# Mutations in a nanobody modelled against a bacterial transcriptional repressor

The target was a transcriptional repressor from Gammaproteobacteria, possibly a single domain of the full protein. Its site comprised helical surfaces and adjoining loops, with several arginines among polar and hydrophobic residues.

Target sequence: MTTPVAKTYDWKQTLRTHGLRATPSTLATLQCLEHASQAMSHDDLTQQLGEQAPDRVTLYRILERLMQVSIVQRYTDSARTQRFALTQLSRTVQ

Starting nanobody (VHH, 125 residues): EVQLVESGGGLVQPGGSLRLSCAASGVTSDDSTMGWFRQAPGKGREFVATHNNFDDEHRTNYADSVKGRFTISRDNAGNSVYLQMNSLRAEDTAVYYCLFTDYDDDDYNASDTYWGQGTQVTVSS

Co-folded model of the target and the binder:
């Protein structure tokens, strides 16, 4: 039995199939979320992206678009901080 | 502004068929994506099918759960998208939302995604 090893995430293709553009900032944001051990706040994402971080408005728009198509979901932690993570659906083999 | 009107939902028996329609108005972009997502109670919106129209490239995309049963099509003259749903199953029960995204001058802020109000599909005996 041979099953191809599926790439964990082909974000360019995923964004295209969900009606989103694969901009460098969106791809970088998804890669941060992909490798995160837990949900990340806006500030966590900005810190992780470093010099690649888009401005605050752009990052919020990226996250909002990703949430609208269920690639990203938003949580509120016990400190009332909003955090973002990839959905289970976005982790499916593409 | 872009406005979307869905129609075609309803109650149908397992194994039955429905055809959803969505018309977009207020569209100004040459490049766009139209398609369908669905949402069952207590879940996020799930990708169902999209039709990408970028320049001279047209692509259709389907969720694995609907491949072979659902067919997306798009009116070349109008801004309408259709979803033919065959062999319906109880797990297809959801509110189906039409999606429209236009791509204007590569401005990321102008590429907003628009959603319809949804149409209920219920698959039940």
């Amino acid at each position: 039995m041979t099953t191809p090893v599926a790439k964990t995430y082909d974000w360019k293709q995923t964004l295209r199939t969900h009606g989103l553009r694969a901009t460098p900032s969106t791809l970088a944001t998804l890669q941060c979320l992909e490798h995160a051990s837990q949900a990340m706040s806006h500030d966590d994402l900005t810190q992780q992206l470093g010099e690649q971080a888009p401005d605050r408005v752009t990052l919020y728009r990226i996250l909002e678009r990703l949430m609208q198509v269920s690639i990203v979901q938003r949580y509120t932690d016990s400190a009332r901080t909003q955090r973002f993570a990839l959905t289970q659906l976005s982790r499916t083999v593409q | 502004e872009v406005q979307l009107v869905e129609s075609g939902g309803g109650l149908v028996q397992p194994g039955g068929s429905l055809r959803l329609s969505c018309a977009a108005s207020g569209v100004t972009s040459d490049d766009s994506t139209m398609g369908w997502f669905r949402q069952a109670p207590g879940k996020g919106r799930e990708f169902v099918a999209t039709h990408n129209n970028f320049d001279d490239e047209h692509r259709t995309n389907y969720a694995d759960s609907v491949k072979g049963r659902f067919t997306i099509s798009r009116d070349n003259a109008g801004n309408s998208v259709y979803l033919q749903m065959n062999s319906l199953r109880a797990e297809d029960t959801a509110v189906y939302y039409c999606l429209f995204t236009d791509y204007d001058d590569d401005d990321y802020n102008a590429s907003d995604t628009y959603w319809g109000q949804g149409t209920q599909v219920t698959v039940s005996s």

All structures and effects on binding reported here came from computation, and none was measured. Residues are numbered sequentially along each chain, not by an antibody scheme. A script chose the mutations, and each variant was built on and compared with the best design so far, called the working design.

In the starting model, the nanobody's CDR1 and CDR2 met the target's R16–G19 stretch, while CDR3 reached from target G19 and R21 across to R65. Framework residues lay against target T17, H18 and Q68–S70.

## CDR3 and CDR2 near the target's arginines

Round 1 introduced D112H in CDR3, and predicted affinity decreased. The aspartate had formed a salt bridge with target R65, whereas the histidine variant could not be placed with confidence. Losing a negative charge beside this basic surface was a plausible cause.

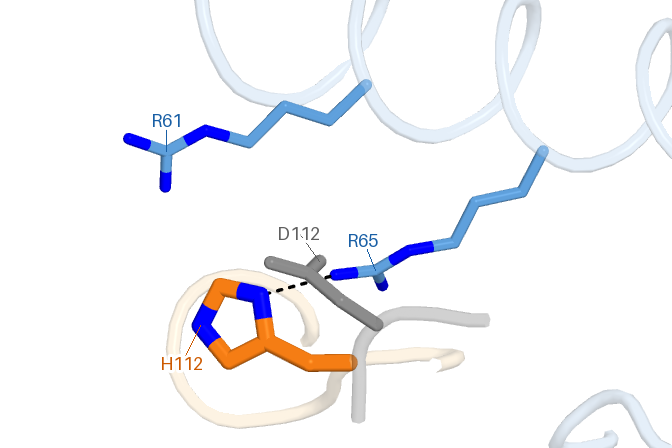
D112H near target R61 and R65, with the old side chain gray, the new one orange and target residues blue. The close-ups each come from a single predicted structure, whose polar contacts are dashed; the discussion ignores those that don't recur across predictions.

In round 2, A110N in CDR3 left computed binding about the same. Alanine had made no consistent contact; asparagine hydrogen-bonded to target R61 and, through its backbone, to R65. These bonds brought no clear benefit, perhaps because exposed polar groups already bond well with water, and alanine was retained.

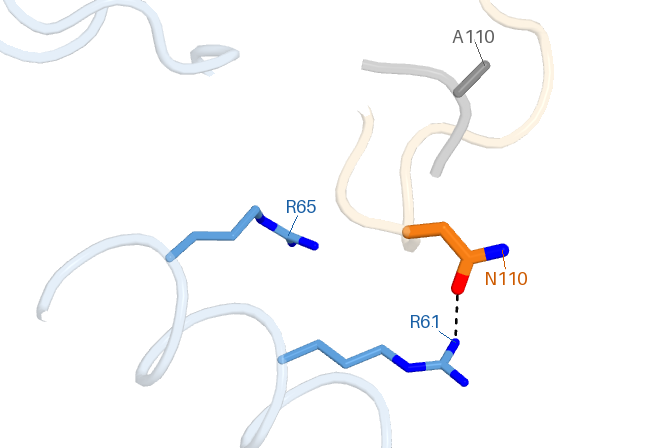
A110N near target R61 and R65, with the old binder laid onto the new pose.

With T101N, the CDR3 mutation of round 3, computed binding went down. Threonine had packed against target G19 and hydrogen-bonded to its backbone. Asparagine can also make such a bond, but this variant gave no reliable model, leaving the cause unresolved.

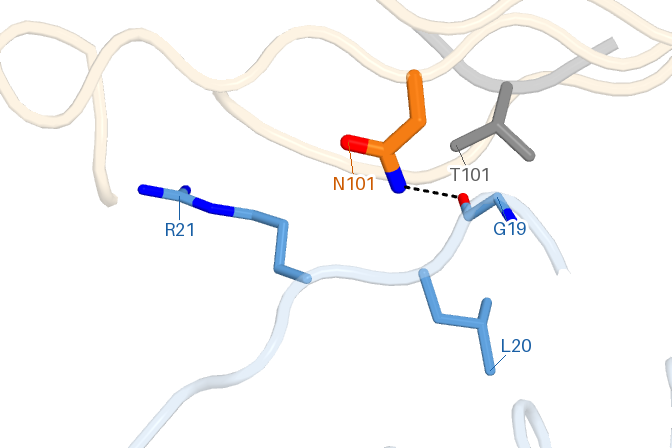
T101N beside target G19, L20 and R21.

Round 4 tested R59W in CDR2, and predicted affinity decreased sharply. The arginine had sat close to target R16, a like charge, yet removing that apparent repulsion left the complex without a dependable pose. A rigid indole may have fitted poorly where a flexible polar chain had been.

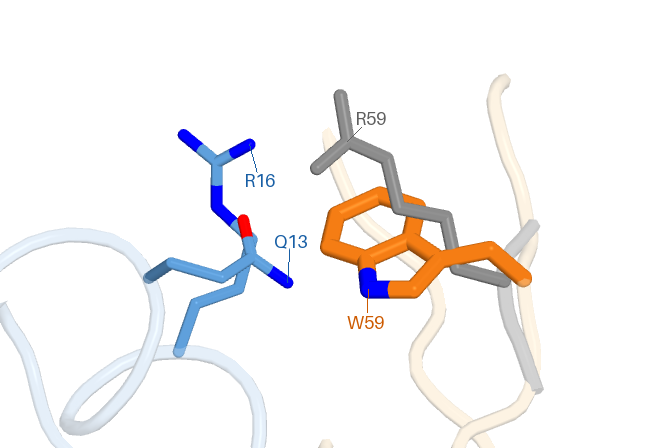
R59W near target Q13 and R16, with the variant laid onto the earlier design's pose.

## CDR3 between target L20 and the R65 helix

Round 5 combined N109D and A110N in CDR3, with essentially no change in predicted affinity. Position 109 only grazed target R61 and R65, whether asparagine or aspartate, and N110 merely brushed R65. Binder Y108 also lost its packing against target I62. The added charge had formed no salt bridge, and neither mutation was kept.

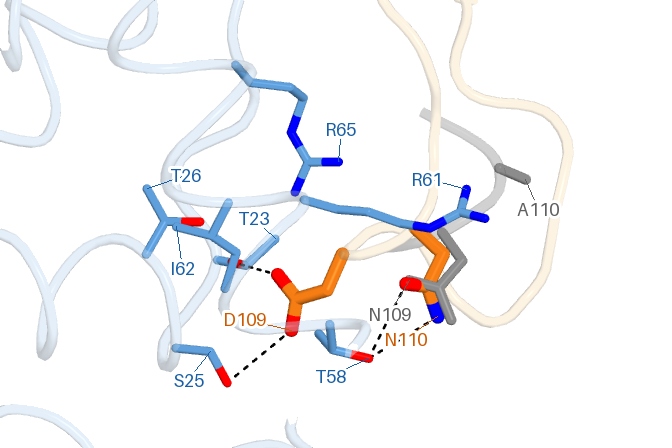
N109D and A110N near target T23, T58, R61, I62 and R65, with the old binder laid onto the new pose.

Round 6 made T113L in CDR3, and computed binding went up. Threonine had scarcely reached target G19, L20 and Q68, whereas leucine packed against L20, R65 and Q68. The longer nonpolar chain probably filled the space between the target's leucine and the aliphatic parts of the other side chains. Binder W115 gained a hydrogen bond to target Q68, A110 gained a backbone bond to R65, and Y108 exchanged packing on I62 for R21. This variant became the working design.

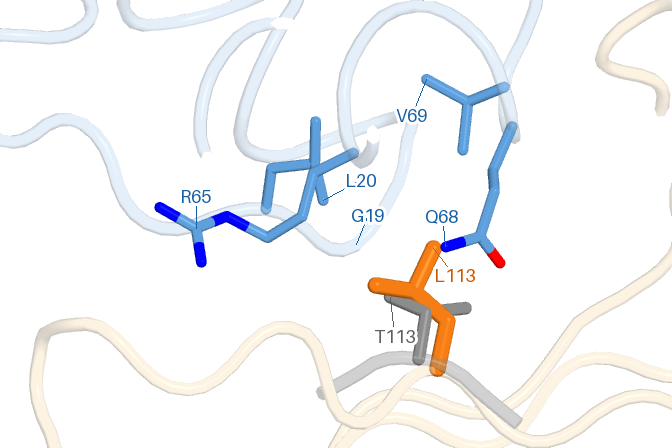
T113L among target G19, L20, R65, Q68 and V69.

Predicted affinity held roughly steady when round 7 introduced Y103I in CDR3. Tyrosine had packed on target R21 and made a backbone hydrogen bond with it, while isoleucine only skimmed G19 and R21. Binder Y108 lost its R21 packing as well, but D107 gained contact with target T23, possibly compensating. Tyrosine stayed.

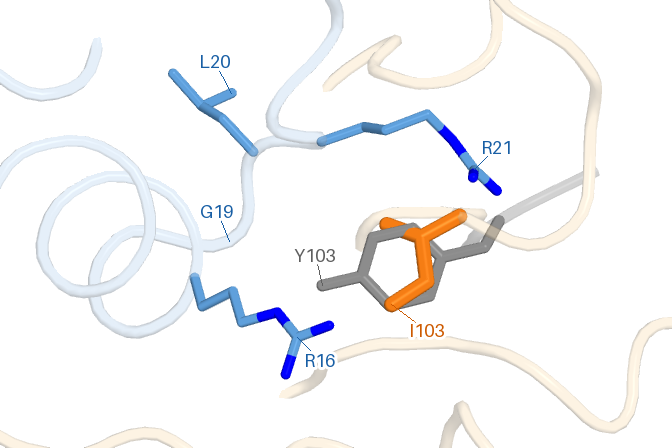
Y103I near target R16, G19, L20 and R21.

## CDR2 at target T17 and the two sides of CDR3

In round 8, T50H in CDR2 sent computed binding far down. The small threonine had hydrogen-bonded to the backbone of target T17, and with histidine no trustworthy arrangement emerged. Such close approach to the main chain may have left little room for a ring.

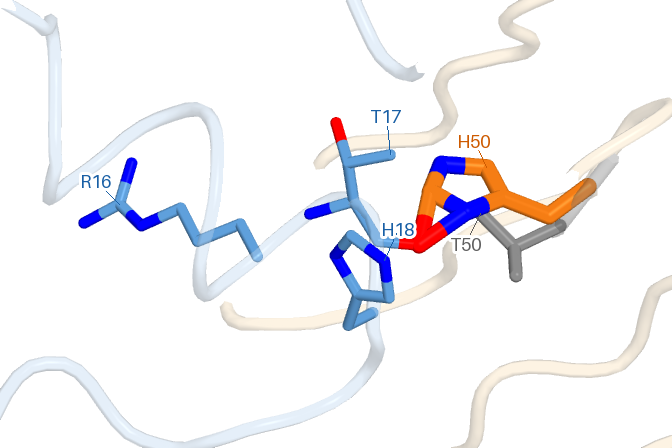
T50H beside target R16, T17 and H18.

Round 9 tried T50R at the same position, and predicted affinity decreased steeply. The pose was again uncertain. Although arginine is a good hydrogen-bond donor, it was presumably too long to reproduce threonine's bond to target T17.

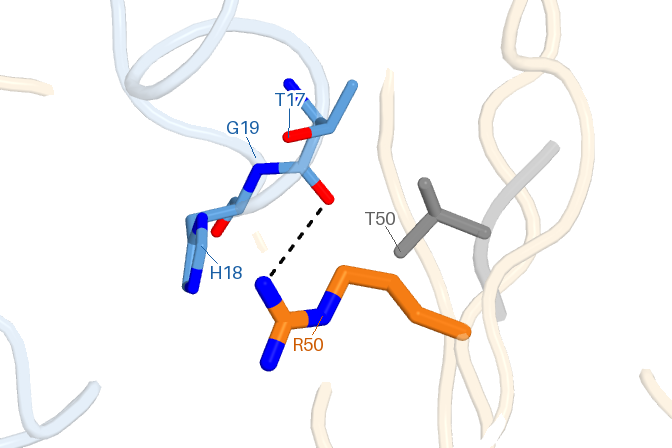
T50R beside target T17, H18 and G19.

Round 10 paired T101N with N109D in CDR3, and predicted affinity increased. N101 kept the hydrogen bond to the target G19 backbone, though not threonine's packing. N109 had offered only a backbone bond to target R65; D109 retained it, added a salt bridge to R65, hydrogen-bonded to T23 and packed against T23 and I62. Binder Y103 gained packing and a hydrogen bond at target L20, A110 shifted its backbone bond from R65 to R61, and F54 lost contact with R16.

Both mutations entered the working design. The aspartate's contacts suggested an explanation, but neither mutation was tested alone in this background. Neither had helped in earlier variants lacking L113, so their effects apparently depended on the surrounding loop.

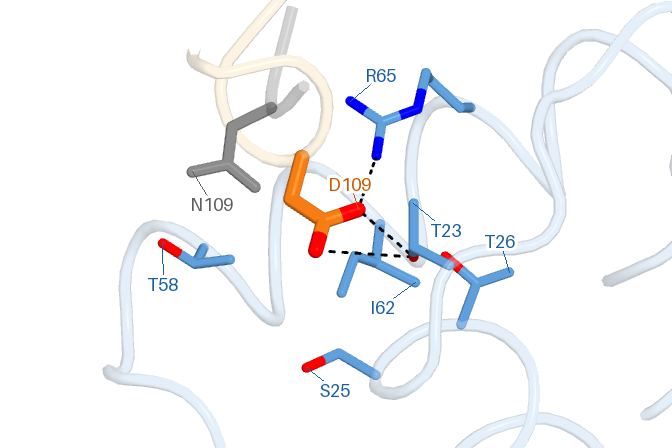
N109D among target T23, S25, T26, T58, I62 and R65.

Y108W and L113I, both in CDR3, came together in round 11, and computed binding went down. Tyrosine had hydrogen-bonded to target R21 and R65 and packed on R21, T23 and R65, whereas tryptophan kept only the T23 packing. I113 still met target L20 and R65 but no longer Q68. Binder Y103 lost its L20 contacts, and D109 packed on target T58 in place of T23. Either change of shape could have been responsible.

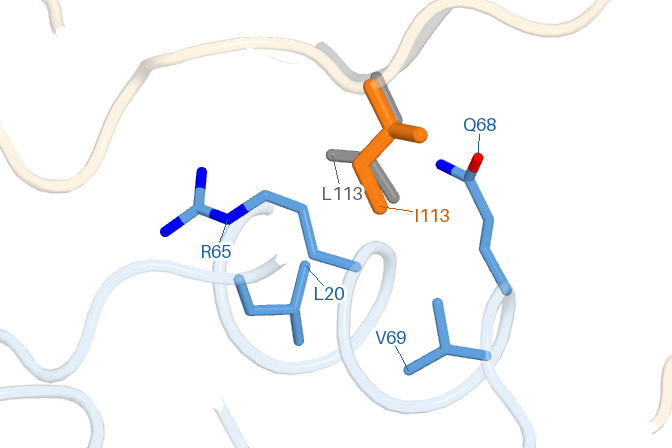
L113I among target L20, R65, Q68 and V69.

## The surface around target G19

Round 12 placed T33I in CDR1, and predicted affinity decreased. Both side chains packed on target G19, so the contacts did not explain the difference.

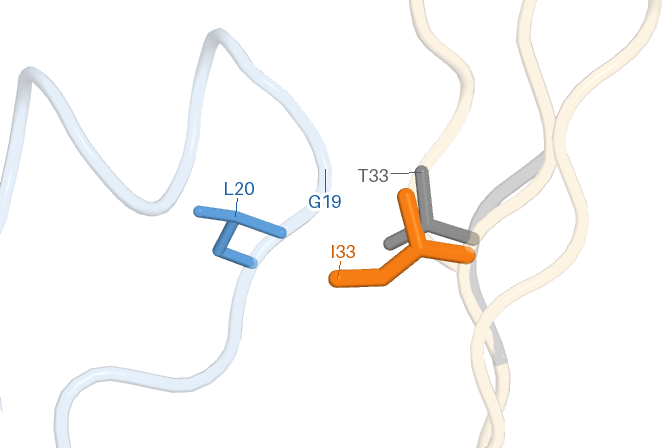
T33I beside target G19 and L20.

In round 13, T33R in CDR1 was combined with N52Q in CDR2, and computed binding went down a long way. T33 had rested on target G19, and N52 had hydrogen-bonded to the backbone of R16. The variant had no convincing pose. Longer side chains may have crowded the target's main chain, or the added positive charge may have been unwelcome, but the two mutations could not be separated.

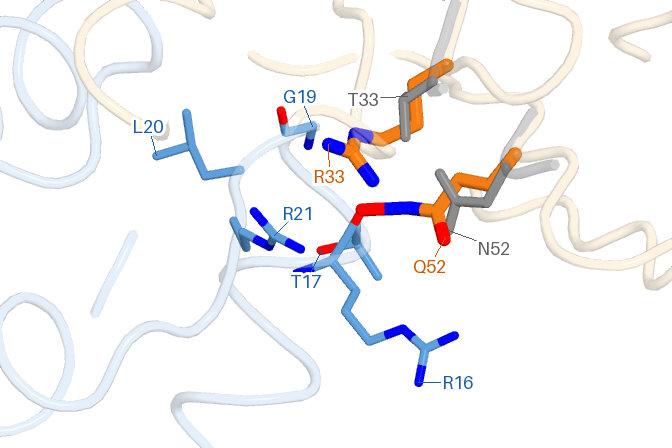
T33R and N52Q near target R16, T17, G19, L20 and R21.

Predicted affinity decreased with round 14's CDR3 mutation, N101I. Isoleucine packed on target G19 but could not form the hydrogen bond to its backbone that asparagine and threonine had made. Binder Y103 picked up a bond to G19 while losing its L20 contacts and its backbone bond to R21. The position seemed to need a polar group.

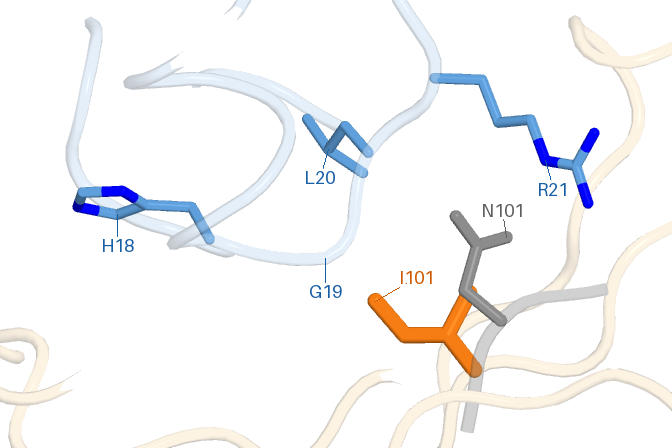
N101I near target H18, G19, L20 and R21.

Round 15 joined T50V in CDR2 with L113R in CDR3, and computed binding went down severely. No reliable complex was obtained. Valine resembles threonine in size but lacks the hydroxyl for bonding to target T17, while arginine put a positive charge where leucine had packed on target L20, R65 and Q68. Either or both could have caused the drop.

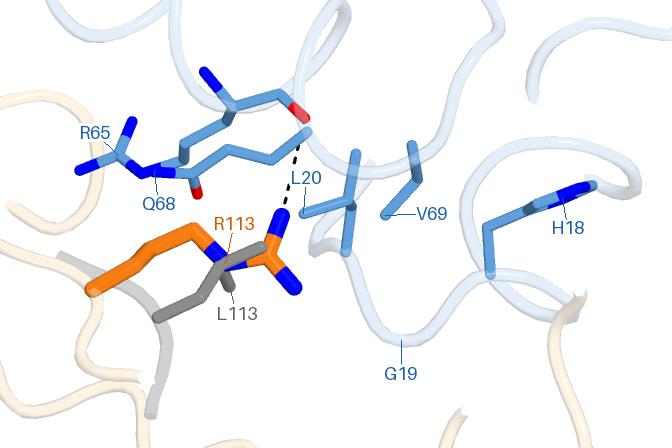
L113R near target H18, G19, L20, R65, Q68 and V69.

## CDR3 facing target T23, T58 and R65

Round 16 reversed a CDR3 charge with D109K, and predicted affinity decreased markedly. Lysine made no lasting contact, giving up the salt bridge to target R65 and the interactions with T23 and I62. Binder Y108 also lost its hold on target R21, and Y103 its hydrogen bond to L20. Repulsion from R65 probably unsettled the neighbouring loop.

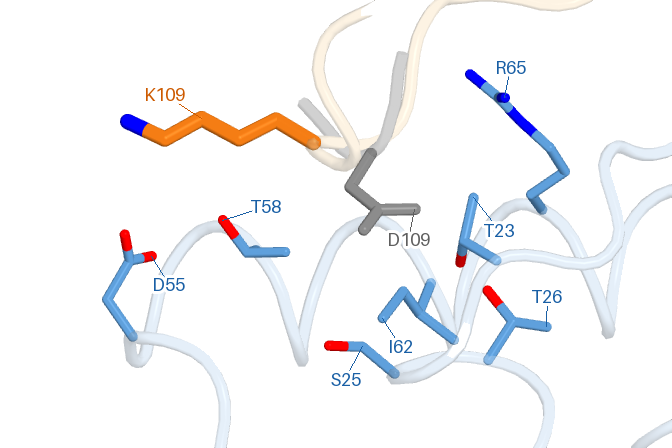
D109K near target T23, S25, T26, D55, T58, I62 and R65.

Computed binding went down in round 17, which tested Y108K in CDR3. Tyrosine had bridged target R21, T23 and R65, but lysine engaged nothing consistently. Binder D112 lost the salt bridge it had by then formed with target R61, although D109 gained packing on T58. A flexible cation was probably a poor substitute for an aromatic ring between arginines.

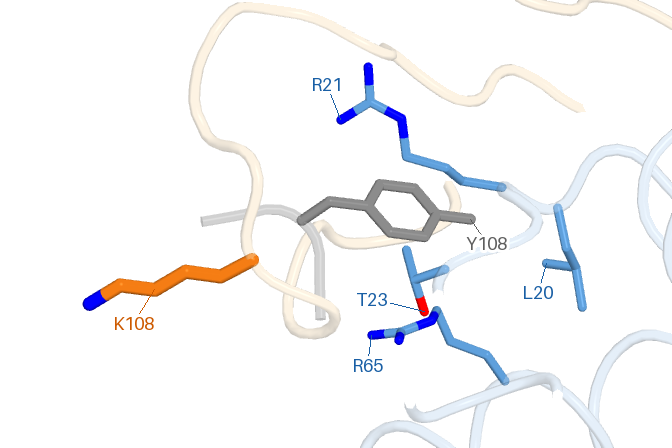
Y108K near target L20, R21, T23 and R65.

Round 18 returned to A110N in CDR3, and predicted affinity increased. Alanine had made only a backbone hydrogen bond to target R61; asparagine hydrogen-bonded to T58 and packed against T58 and R61. The same mutation had been neutral in round 2, suggesting that the intervening CDR3 changes had positioned it to reach T58. It was kept.

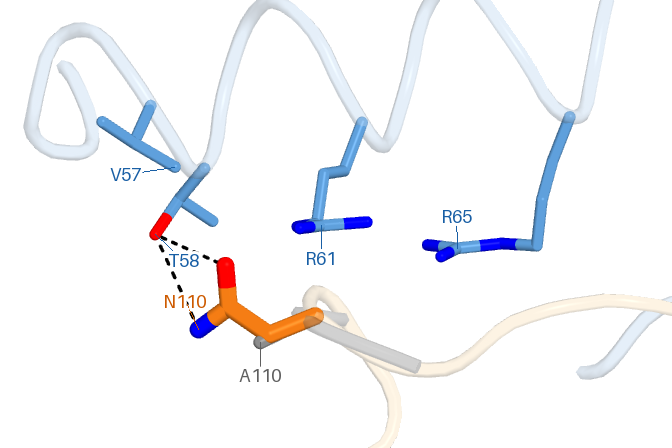
A110N near target V57, T58, R61 and R65.

## The whole interface

The best design overall carried T101N, N109D, A110N and T113L, all in CDR3. Its predicted affinity was far higher than that of the starting nanobody, and its interface was modelled with confidence.

Final sequence: EVQLVESGGGLVQPGGSLRLSCAASGVTSDDSTMGWFRQAPGKGREFVATHNNFDDEHRTNYADSVKGRFTISRDNAGNSVYLQMNSLRAEDTAVYYCLFNDYDDDDYDNSDLYWGQGTQVTVSS

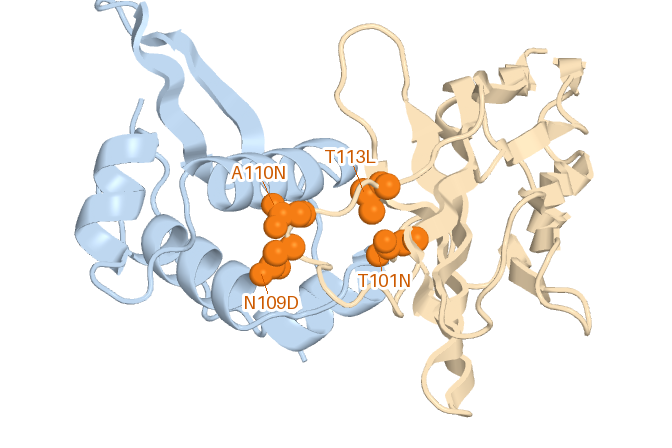
The final complex, with the target pale blue, the binder pale orange and side chains that differ from the start shown as orange spheres.

Along the target's R16–G19 stretch, the predictions favored compact polar binder residues: T50, N52 and, in the final loop context, N101 bonding to the backbone, with T33 resting on G19. Binder R59, which ended up hydrogen-bonded to target Q13, was better left as arginine than changed to tryptophan. Framework F37, F47 and W115 supplied aromatic packing on target T17, H18, Q68 and V69, but were never varied.

On the arginine-rich side, the predictions favored acidic binder residues at 109 and 112, paired with target R65 and R61. They also favored tyrosine at 108 across target R21, T23 and R65, asparagine at 110 reaching T58 once the other CDR3 changes were present, and leucine at 113 against L20, R65 and Q68. Position 103 was more tolerant, accepting isoleucine when tested. The changes to avoid, according to these models, were positive charge at 108 or 109, loss of the acid at 112, bulky side chains at 50, and isoleucine at 33 or 101.